# Mutations in a nanobody designed against tropinesterase

A serine set in the glycine-flanked motif typical of esterases was the most distinctive residue of this site on tropinesterase. The surrounding loops and helices offered a mixture of acidic, basic and hydrophobic side chains.

Target sequence: MPTPMIHFMREFFMVGGRKLSYLDFGGPGEPLLALHGHYNEASAFAPLAGALAPRWRVIALDQRGHGESDRAPGYERDDYVADVLALHRHLGVGPVPVLGHSLGGVNAYQFAARHPDEVSGLIVEDIGAVVDCDWSFTTRLPRTAPSRGALSRALGAAAPYLECSFRQSDRGWGFSFGIEDTVASQKALCGDHWDDWTALSCPALLVRGTRSDELTAGHARDMVARGGRRTRLVELPAGHVVHHDAPERFAAEVMAFLSGP

Starting nanobody: EVQLVESGGGLVQPGGSLRLSCAASGFIFSWRSMSWVRQAPGKGLEWIGRIDSEGTTDYNPSLKSLVTISRDNSKNTLYLQMNSLRAEDTATYYCARENVYFPPILDIWGQGTTVTVSS

Predicted starting complex, target first:
Amino acid sequence: MPTPMIHFMREFFMVGGRKLSYLDFGGPGEPLLALHGHYNEASAFAPLAGALAPRWRVIALDQRGHGESDRAPGYERDDYVADVLALHRHLGVGPVPVLGHSLGGVNAYQFAARHPDEVSGLIVEDIGAVVDCDWSFTTRLPRTAPSRGALSRALGAAAPYLECSFRQSDRGWGFSFGIEDTVASQKALCGDHWDDWTALSCPALLVRGTRSDELTAGHARDMVARGGRRTRLVELPAGHVVHHDAPERFAAEVMAFLSGP
Amino acid sequence: EVQLVESGGGLVQPGGSLRLSCAASGFIFSWRSMSWVRQAPGKGLEWIGRIDSEGTTDYNPSLKSLVTISRDNSKNTLYLQMNSLRAEDTATYYCARENVYFPPILDIWGQGTTVTVSS
């Protein structure tokens, strides 16, 4: 059997003088917006897009400072939400499901809370209503290496998680993102976001990795309790990046949520 | 400021037991998986084991019968119980916090406490 090709079109749009990139995985299905976490990019959603086709057409944003999108001077909560709104308006679609992992999960539920008429359903992958994880330690990560293999070896167990963001330049191999930018972004992400979570009016699926420190079982139960009967929780045998650790089960749970009430 | 401070080290006779403590501050301790690591003089780092936020432990197979890791979330404290100590267990012992994105990478370390097993 030939290896399946992952088909997508890379597109661009302007937000306040900055060029942002997204991947349109195409097909005849209804659009779904996908938002990645720090250090990642739109292409990480390719397996999900394949699994949801042909019913759903995944459109994955390279968020500011990631993937093929421009870097920005700011990485505040309002900045990220404005980018999602700008993408939604650029696409000219009606209410859509929005899926987000980690950073993208908070961006997704803040977008849904602040623009409820634009979101028909919400999938939040392994992030809570309270975020408490400083990333200043990442300033010790290598900025460049002489080869792709050397960069991968220097990152060790983290490498598979970051490989989509590897880029070659005249200085060697490095990342599409700025480490200091992501430290600032994560610092702004830390805090209490319960007001946004409890303001949600659409159905929500919360996906927890059972080995994750980012979303504990207790905090996930609190989110379900405060989210009411519109909020469902699934727990999968995974760490923080559930779509990487359990891709088939993750896709199956997303499809079940999108197909049901 | 995130801090980990180990205590309880000292001199112990072969065959003895010792419990080390690690006091945590500046983060939500009950949410984080934690590890113990040791470094014998002139040697590399040796991972001892870990405990997750729900109390589940995993140990270095070579040390599993000698150590027990526990935590008290109400006191923000991690513990290492060591039994049947031998001269080769002489080391500096560190507690460390596991990274959320990059396990098993340890992102915050204490300064260590020294255990000397003297025959």

All structures and outcomes were computed rather than measured, with each effect inferred by comparing predicted interfaces. Numbering runs sequentially along each chain and follows no antibody scheme. Each mutation was made in the baseline, the best nanobody up to that point. The starting design had no reliable placement on the target.

## Mutant 1: W31→F

With W31→F in CDR1, the nanobody scored below the baseline, and the mutation was dropped. Phenylalanine kept an aromatic ring but gave up some bulk and the indole NH. Neither version docked convincingly, so contacts could not explain the loss.

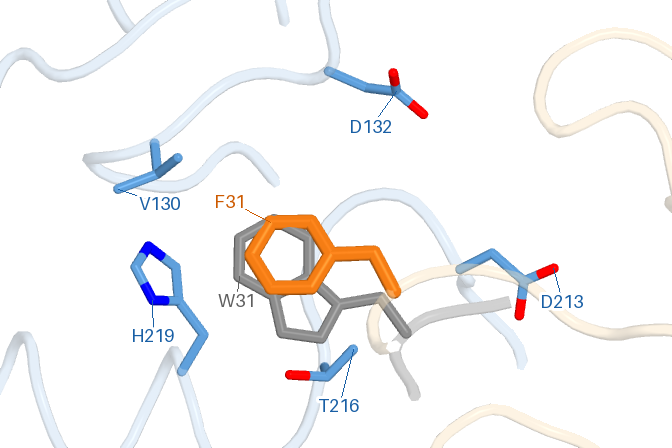
W31→F, with the old side chain in gray, the new one in orange, and target V130, D132, D213, T216 and H219 in blue. In every panel, a dashed line is a polar contact in that particular model; a bond that most other predictions lack is treated as absent in the text.

## Mutant 2: S53→T

The calculation disfavored S53→T in CDR2, and serine stayed. Threonine preserved the hydroxyl while adding a methyl branch, but both poses were too uncertain to show what that branch encountered.

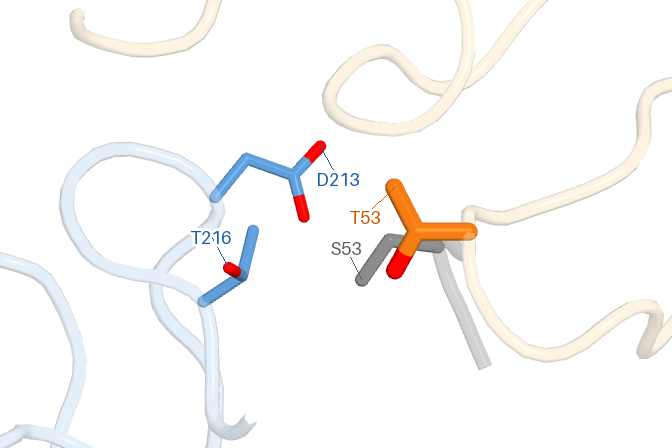
S53→T with target D213 and T216.

## Mutant 3: Y101→R

Y101→R in CDR3 weakened the modelled interaction and was discarded. It exchanged an aromatic ring for a flexible, positively charged side chain. Without a dependable pose for either design, the cause remained open.

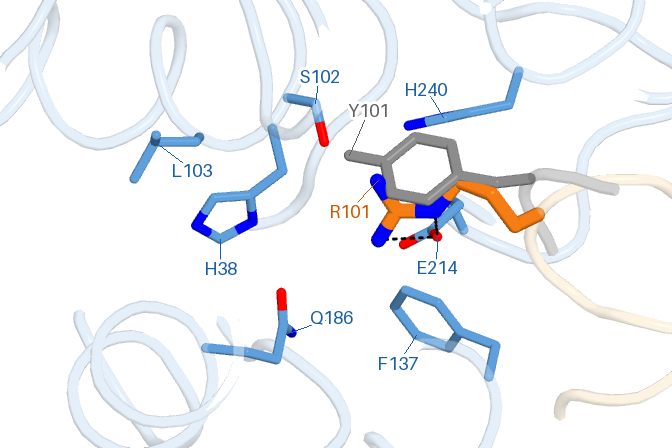
Y101→R among target residues including H38, S102, F137, E214 and H240.

## Mutant 4: R97→G

R97→G, at the base of CDR3, was expected to hurt and was not kept. Glycine removed a positive charge and allowed more backbone freedom, although there were no trustworthy contacts to show whether either mattered.

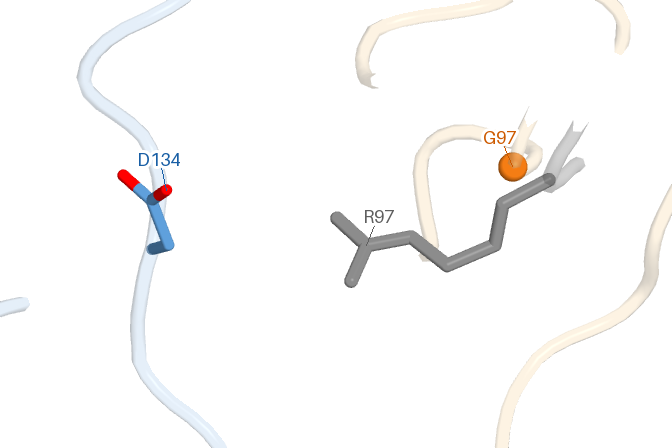
R97→G with target D134.

## Mutant 5: W31→K

The CDR1 mutation W31→K was inferior by the score, leaving the starting design as the baseline. A charged, flexible chain replaced a broad aromatic surface. Placement remained uncertain and offered no structural explanation.

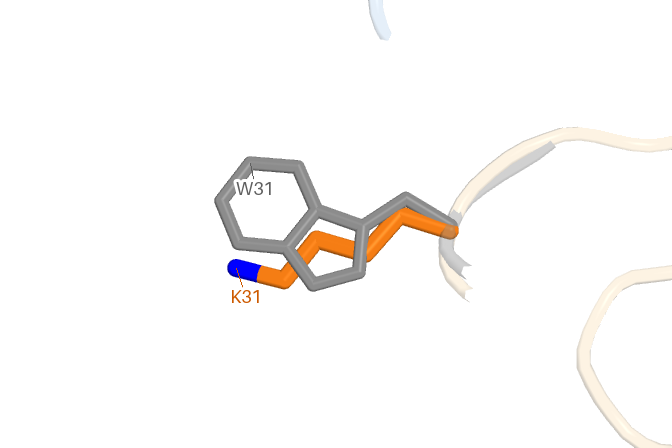
W31→K, with the old binder laid onto the new pose and no target residue near enough to draw.

## Mutant 6: V100→T

V100→T in CDR3 made the modelled interaction far stronger, and this mutant became the baseline. The previously unplaced nanobody now took a defined pose, in which T100 rested against target D213 and E214 and hydrogen-bonded to E214. Threonine has nearly the shape of valine, with a hydroxyl in place of one methyl. That hydrogen-bond donor probably suited the acidic loop much better than a purely nonpolar group.

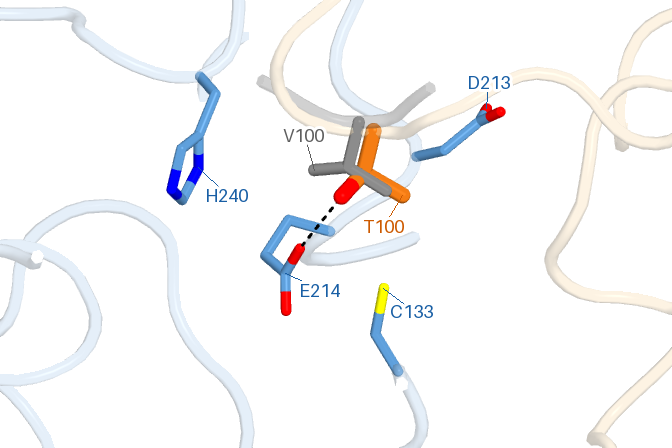
V100→T with target C133, D213, E214 and H240.

## Mutant 7: W31→F

On the baseline carrying T100, W31→F scored far below its parent and was rejected. The CDR1 tryptophan had lain against target V130, T216 and H219, whereas the phenylalanine version could not be placed reliably. In this background, the pose may have depended on the larger ring.

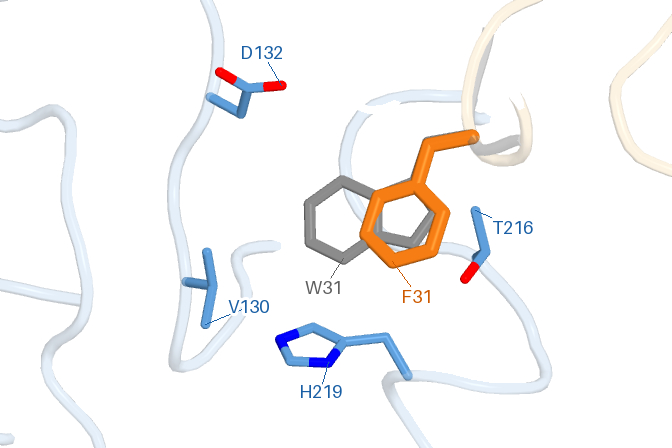
W31→F laid onto the earlier design's pose, with target V130, D132, T216 and H219.

## Mutant 8: S53→T

S53→T, now combined with T100, was strongly disfavored by the calculation and was set aside. The CDR2 serine had only grazed target D213 and T216, yet with threonine the defined pose disappeared. There may have been too little room for a branch, though such light contacts did not establish this.

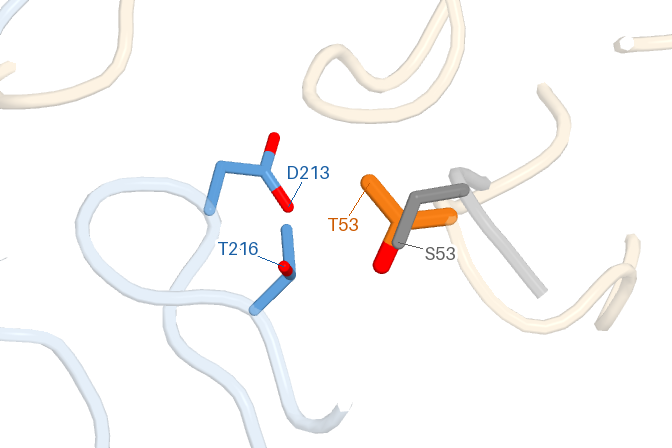
S53→T beside target D213 and T216.

## Mutant 9: D58→K

D58→K in CDR2 left the score essentially unchanged, so the baseline kept aspartate. Neither side chain made a consistent contact with the target. The position apparently lay outside the interface, where even a charge reversal mattered little.

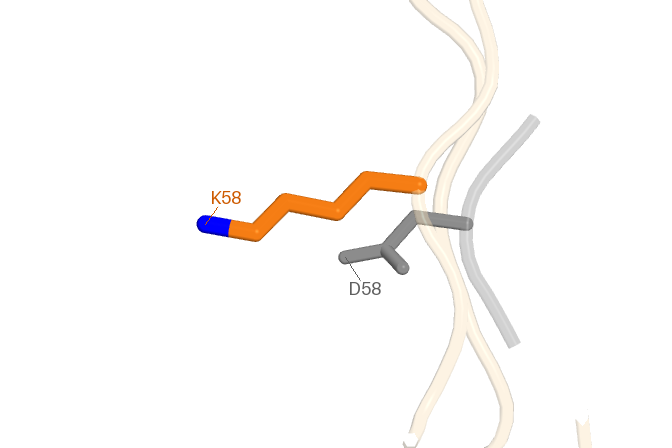
D58→K, with no target residue close enough to appear.

## Mutant 10: F27→D

F27→D in CDR1 was expected to hurt greatly and was not carried forward. Phenylalanine had merely brushed target D132, but the mutant had no settled pose. The new carboxylate may have repelled D132, or losing the ring may have disturbed the shape of CDR1.

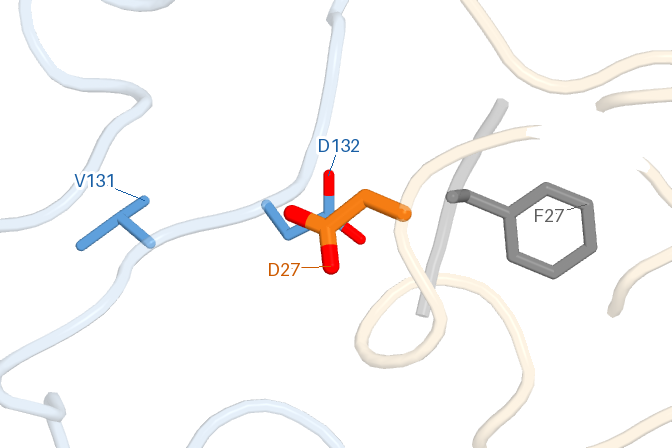
F27→D laid onto the earlier design's pose, with target V131 and D132.

## Mutant 11: E98→I

E98→I in CDR3 scored above the baseline and was retained alongside T100. Glutamate had made no lasting target contact, and isoleucine only just reached target D213.

The larger changes came further along the loop. Binder T100 gave up its packing and hydrogen bond with target E214 and bonded to the backbone of D213 instead. Binder Y101 settled against target E214, and binder P103 against target A157. Removing a negative charge near an acidic surface may have helped, as may the repacking of CDR3; this mutant could not separate the two.

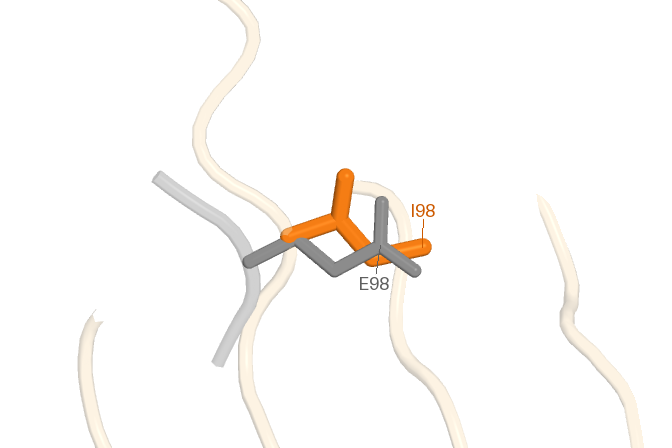
E98→I, with no target residue within drawing range.

## Mutant 12: W31→F

With I98 and T100 both present, W31→F was superior by the score and joined the baseline. Tryptophan had contacted target V130, D132, T216 and H219, and phenylalanine kept all of these except D132. In CDR2, binder E54 gained packing against target A217, a hydrogen bond to the G218 backbone and a salt bridge with R221.

The smaller ring may have let CDR2 approach that helix once CDR3 had repacked. The background differed from that of mutant 7 only by E98→I, so the preferred ring at position 31 depended on a residue in another loop.

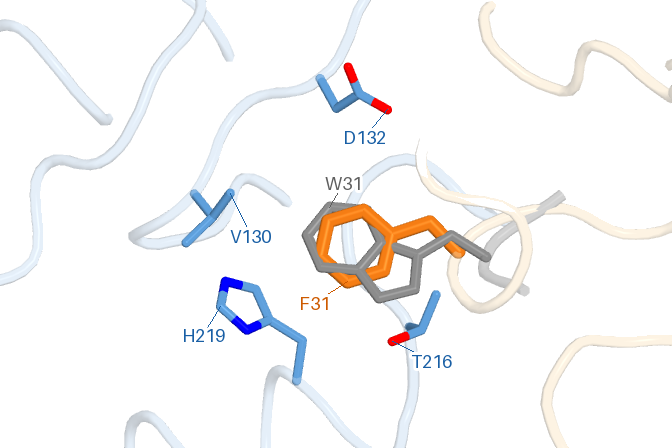
W31→F with target V130, D132, T216 and H219.

## Mutant 13: D107→N

D107→N in CDR3 scored about level with the baseline and was not adopted. Aspartate had sat near the similarly charged target D134. Asparagine removed that pairing and hydrogen-bonded through its backbone to target R140.

The pose also moved. Binder E1 gained a backbone hydrogen bond to target D134, binder R32 a salt bridge with target D132, and binder N99 a hydrogen bond to target E214. Meanwhile, binder E54, T100 and Y101 lost their respective contacts with target A217, the D213 backbone and E214. The gains and losses plausibly cancelled.

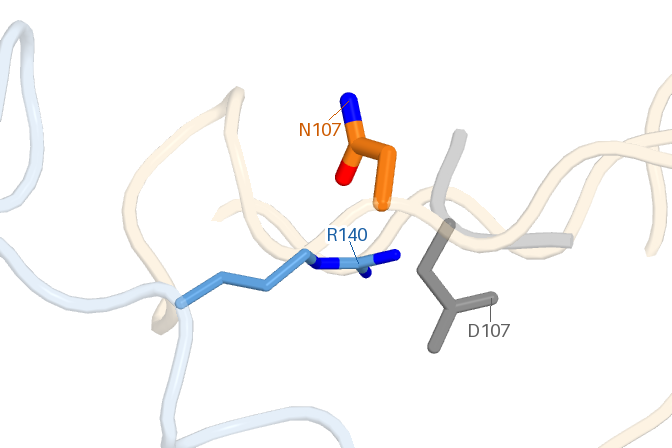
D107→N with target R140.

## Mutant 14: R97→K

The modelled interaction got weaker with R97→K in CDR3, so arginine remained. It had formed a salt bridge with target D134, whereas lysine only skimmed target F137.

In the shifted pose, binder R32 gained a salt bridge with target D132 and a hydrogen bond to the D213 backbone, and binder Y101 traded target E214 for Y161. Binder T100 lost its bond to the target D213 backbone, and binder F102 left target A158. Positive charge alone seemed insufficient, perhaps because pairing with D134 required arginine's reach and broad guanidinium group.

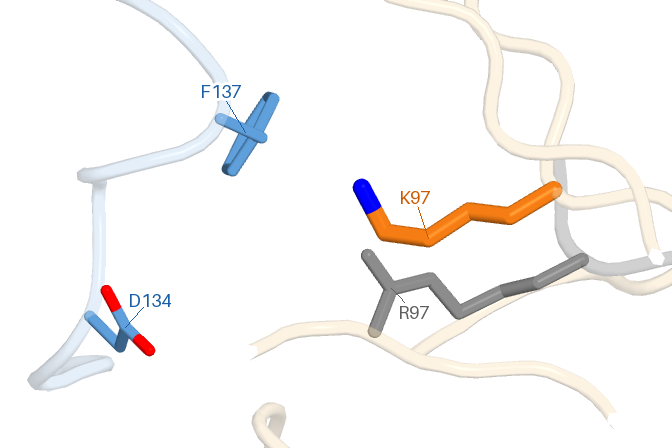
R97→K with target D134 and F137.

## Mutant 15: R32→I

R32→I in CDR1 was far inferior by the score and was discarded. Arginine had hydrogen-bonded to the backbone of target D132, and the mutant no longer docked convincingly. The short, nonpolar isoleucine side chain could not supply that bond and was probably a poor match for the acidic surroundings.

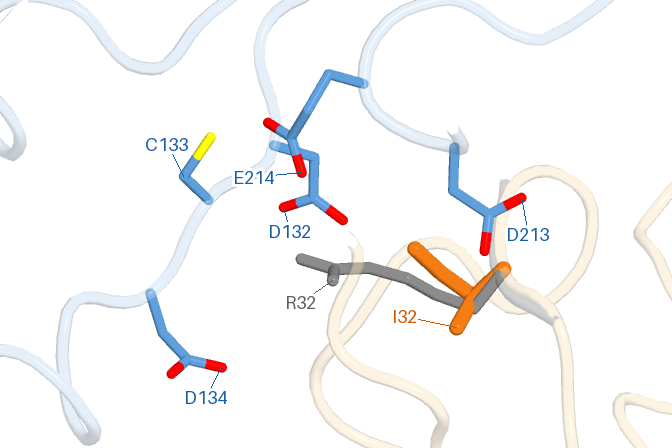
R32→I laid onto the earlier design's pose, with target D132, C133, D134, D213 and E214.

## Mutant 16: T100→I

T100→I in CDR3 made the modelled interaction far weaker, and the baseline stood. Threonine had hydrogen-bonded to the backbone of target D213. Isoleucine, like the original valine, left the nanobody without a reliable pose. All three are beta-branched, which pointed to the hydroxyl as the important feature.

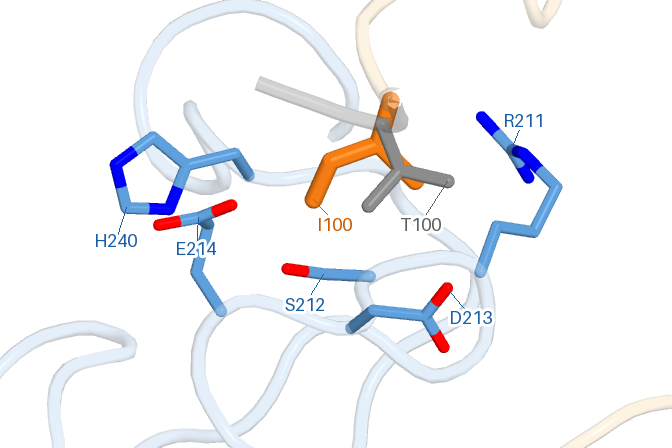
T100→I laid onto the earlier design's pose, with target R211, S212, D213, E214 and H240.

## The design with W31→F, E98→I and V100→T

The best design overall was mutant 12, which carried these three mutations. It scored far above the start and had a confidently predicted interface.

Final nanobody: EVQLVESGGGLVQPGGSLRLSCAASGFIFSFRSMSWVRQAPGKGLEWIGRIDSEGTTDYNPSLKSLVTISRDNSKNTLYLQMNSLRAEDTATYYCARINTYFPPILDIWGQGTTVTVSS

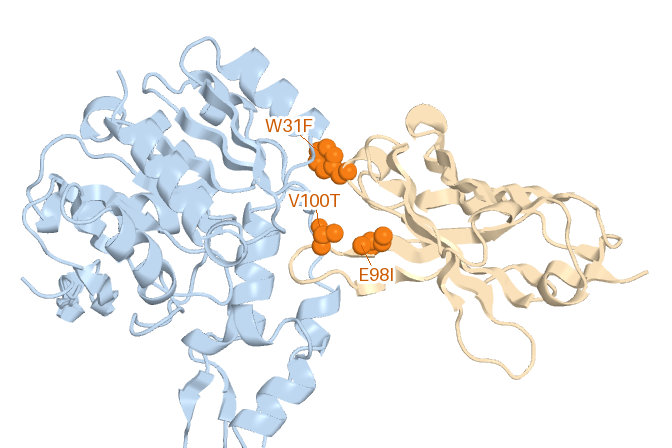
The whole final complex, with the target in pale blue, the binder in pale orange, and the side chains changed by W31→F, E98→I and V100→T as orange spheres.

## What the target wants from a binder

The predictions favored hydrogen-bond donors and well-placed positive charges facing the target's acidic loops. Binder T100 and S33 bonded to target D213, binder R32 and the I28 backbone bonded to target D132, and binder R97 paired with target D134.

Rings supplied much of the modelled packing. Binder Y101 lay against target Y39, W135, E214 and H240, while binder F102 and P103 together covered target Y39, F137, A157, A158, Y161 and L162. Position 31 suited an aromatic against target V130, T216 and H219, with phenylalanine preferred only once I98 was present. In CDR2, the small S53 rested on target T216 and the acidic E54 reached target R221.

The calculation disfavored nonpolar replacements for binder R32 or T100, lysine or glycine at 97, threonine at 53 and aspartate at 27. Lysine at 31 and arginine at 101 also scored lower, although they were tested only before a defined pose emerged.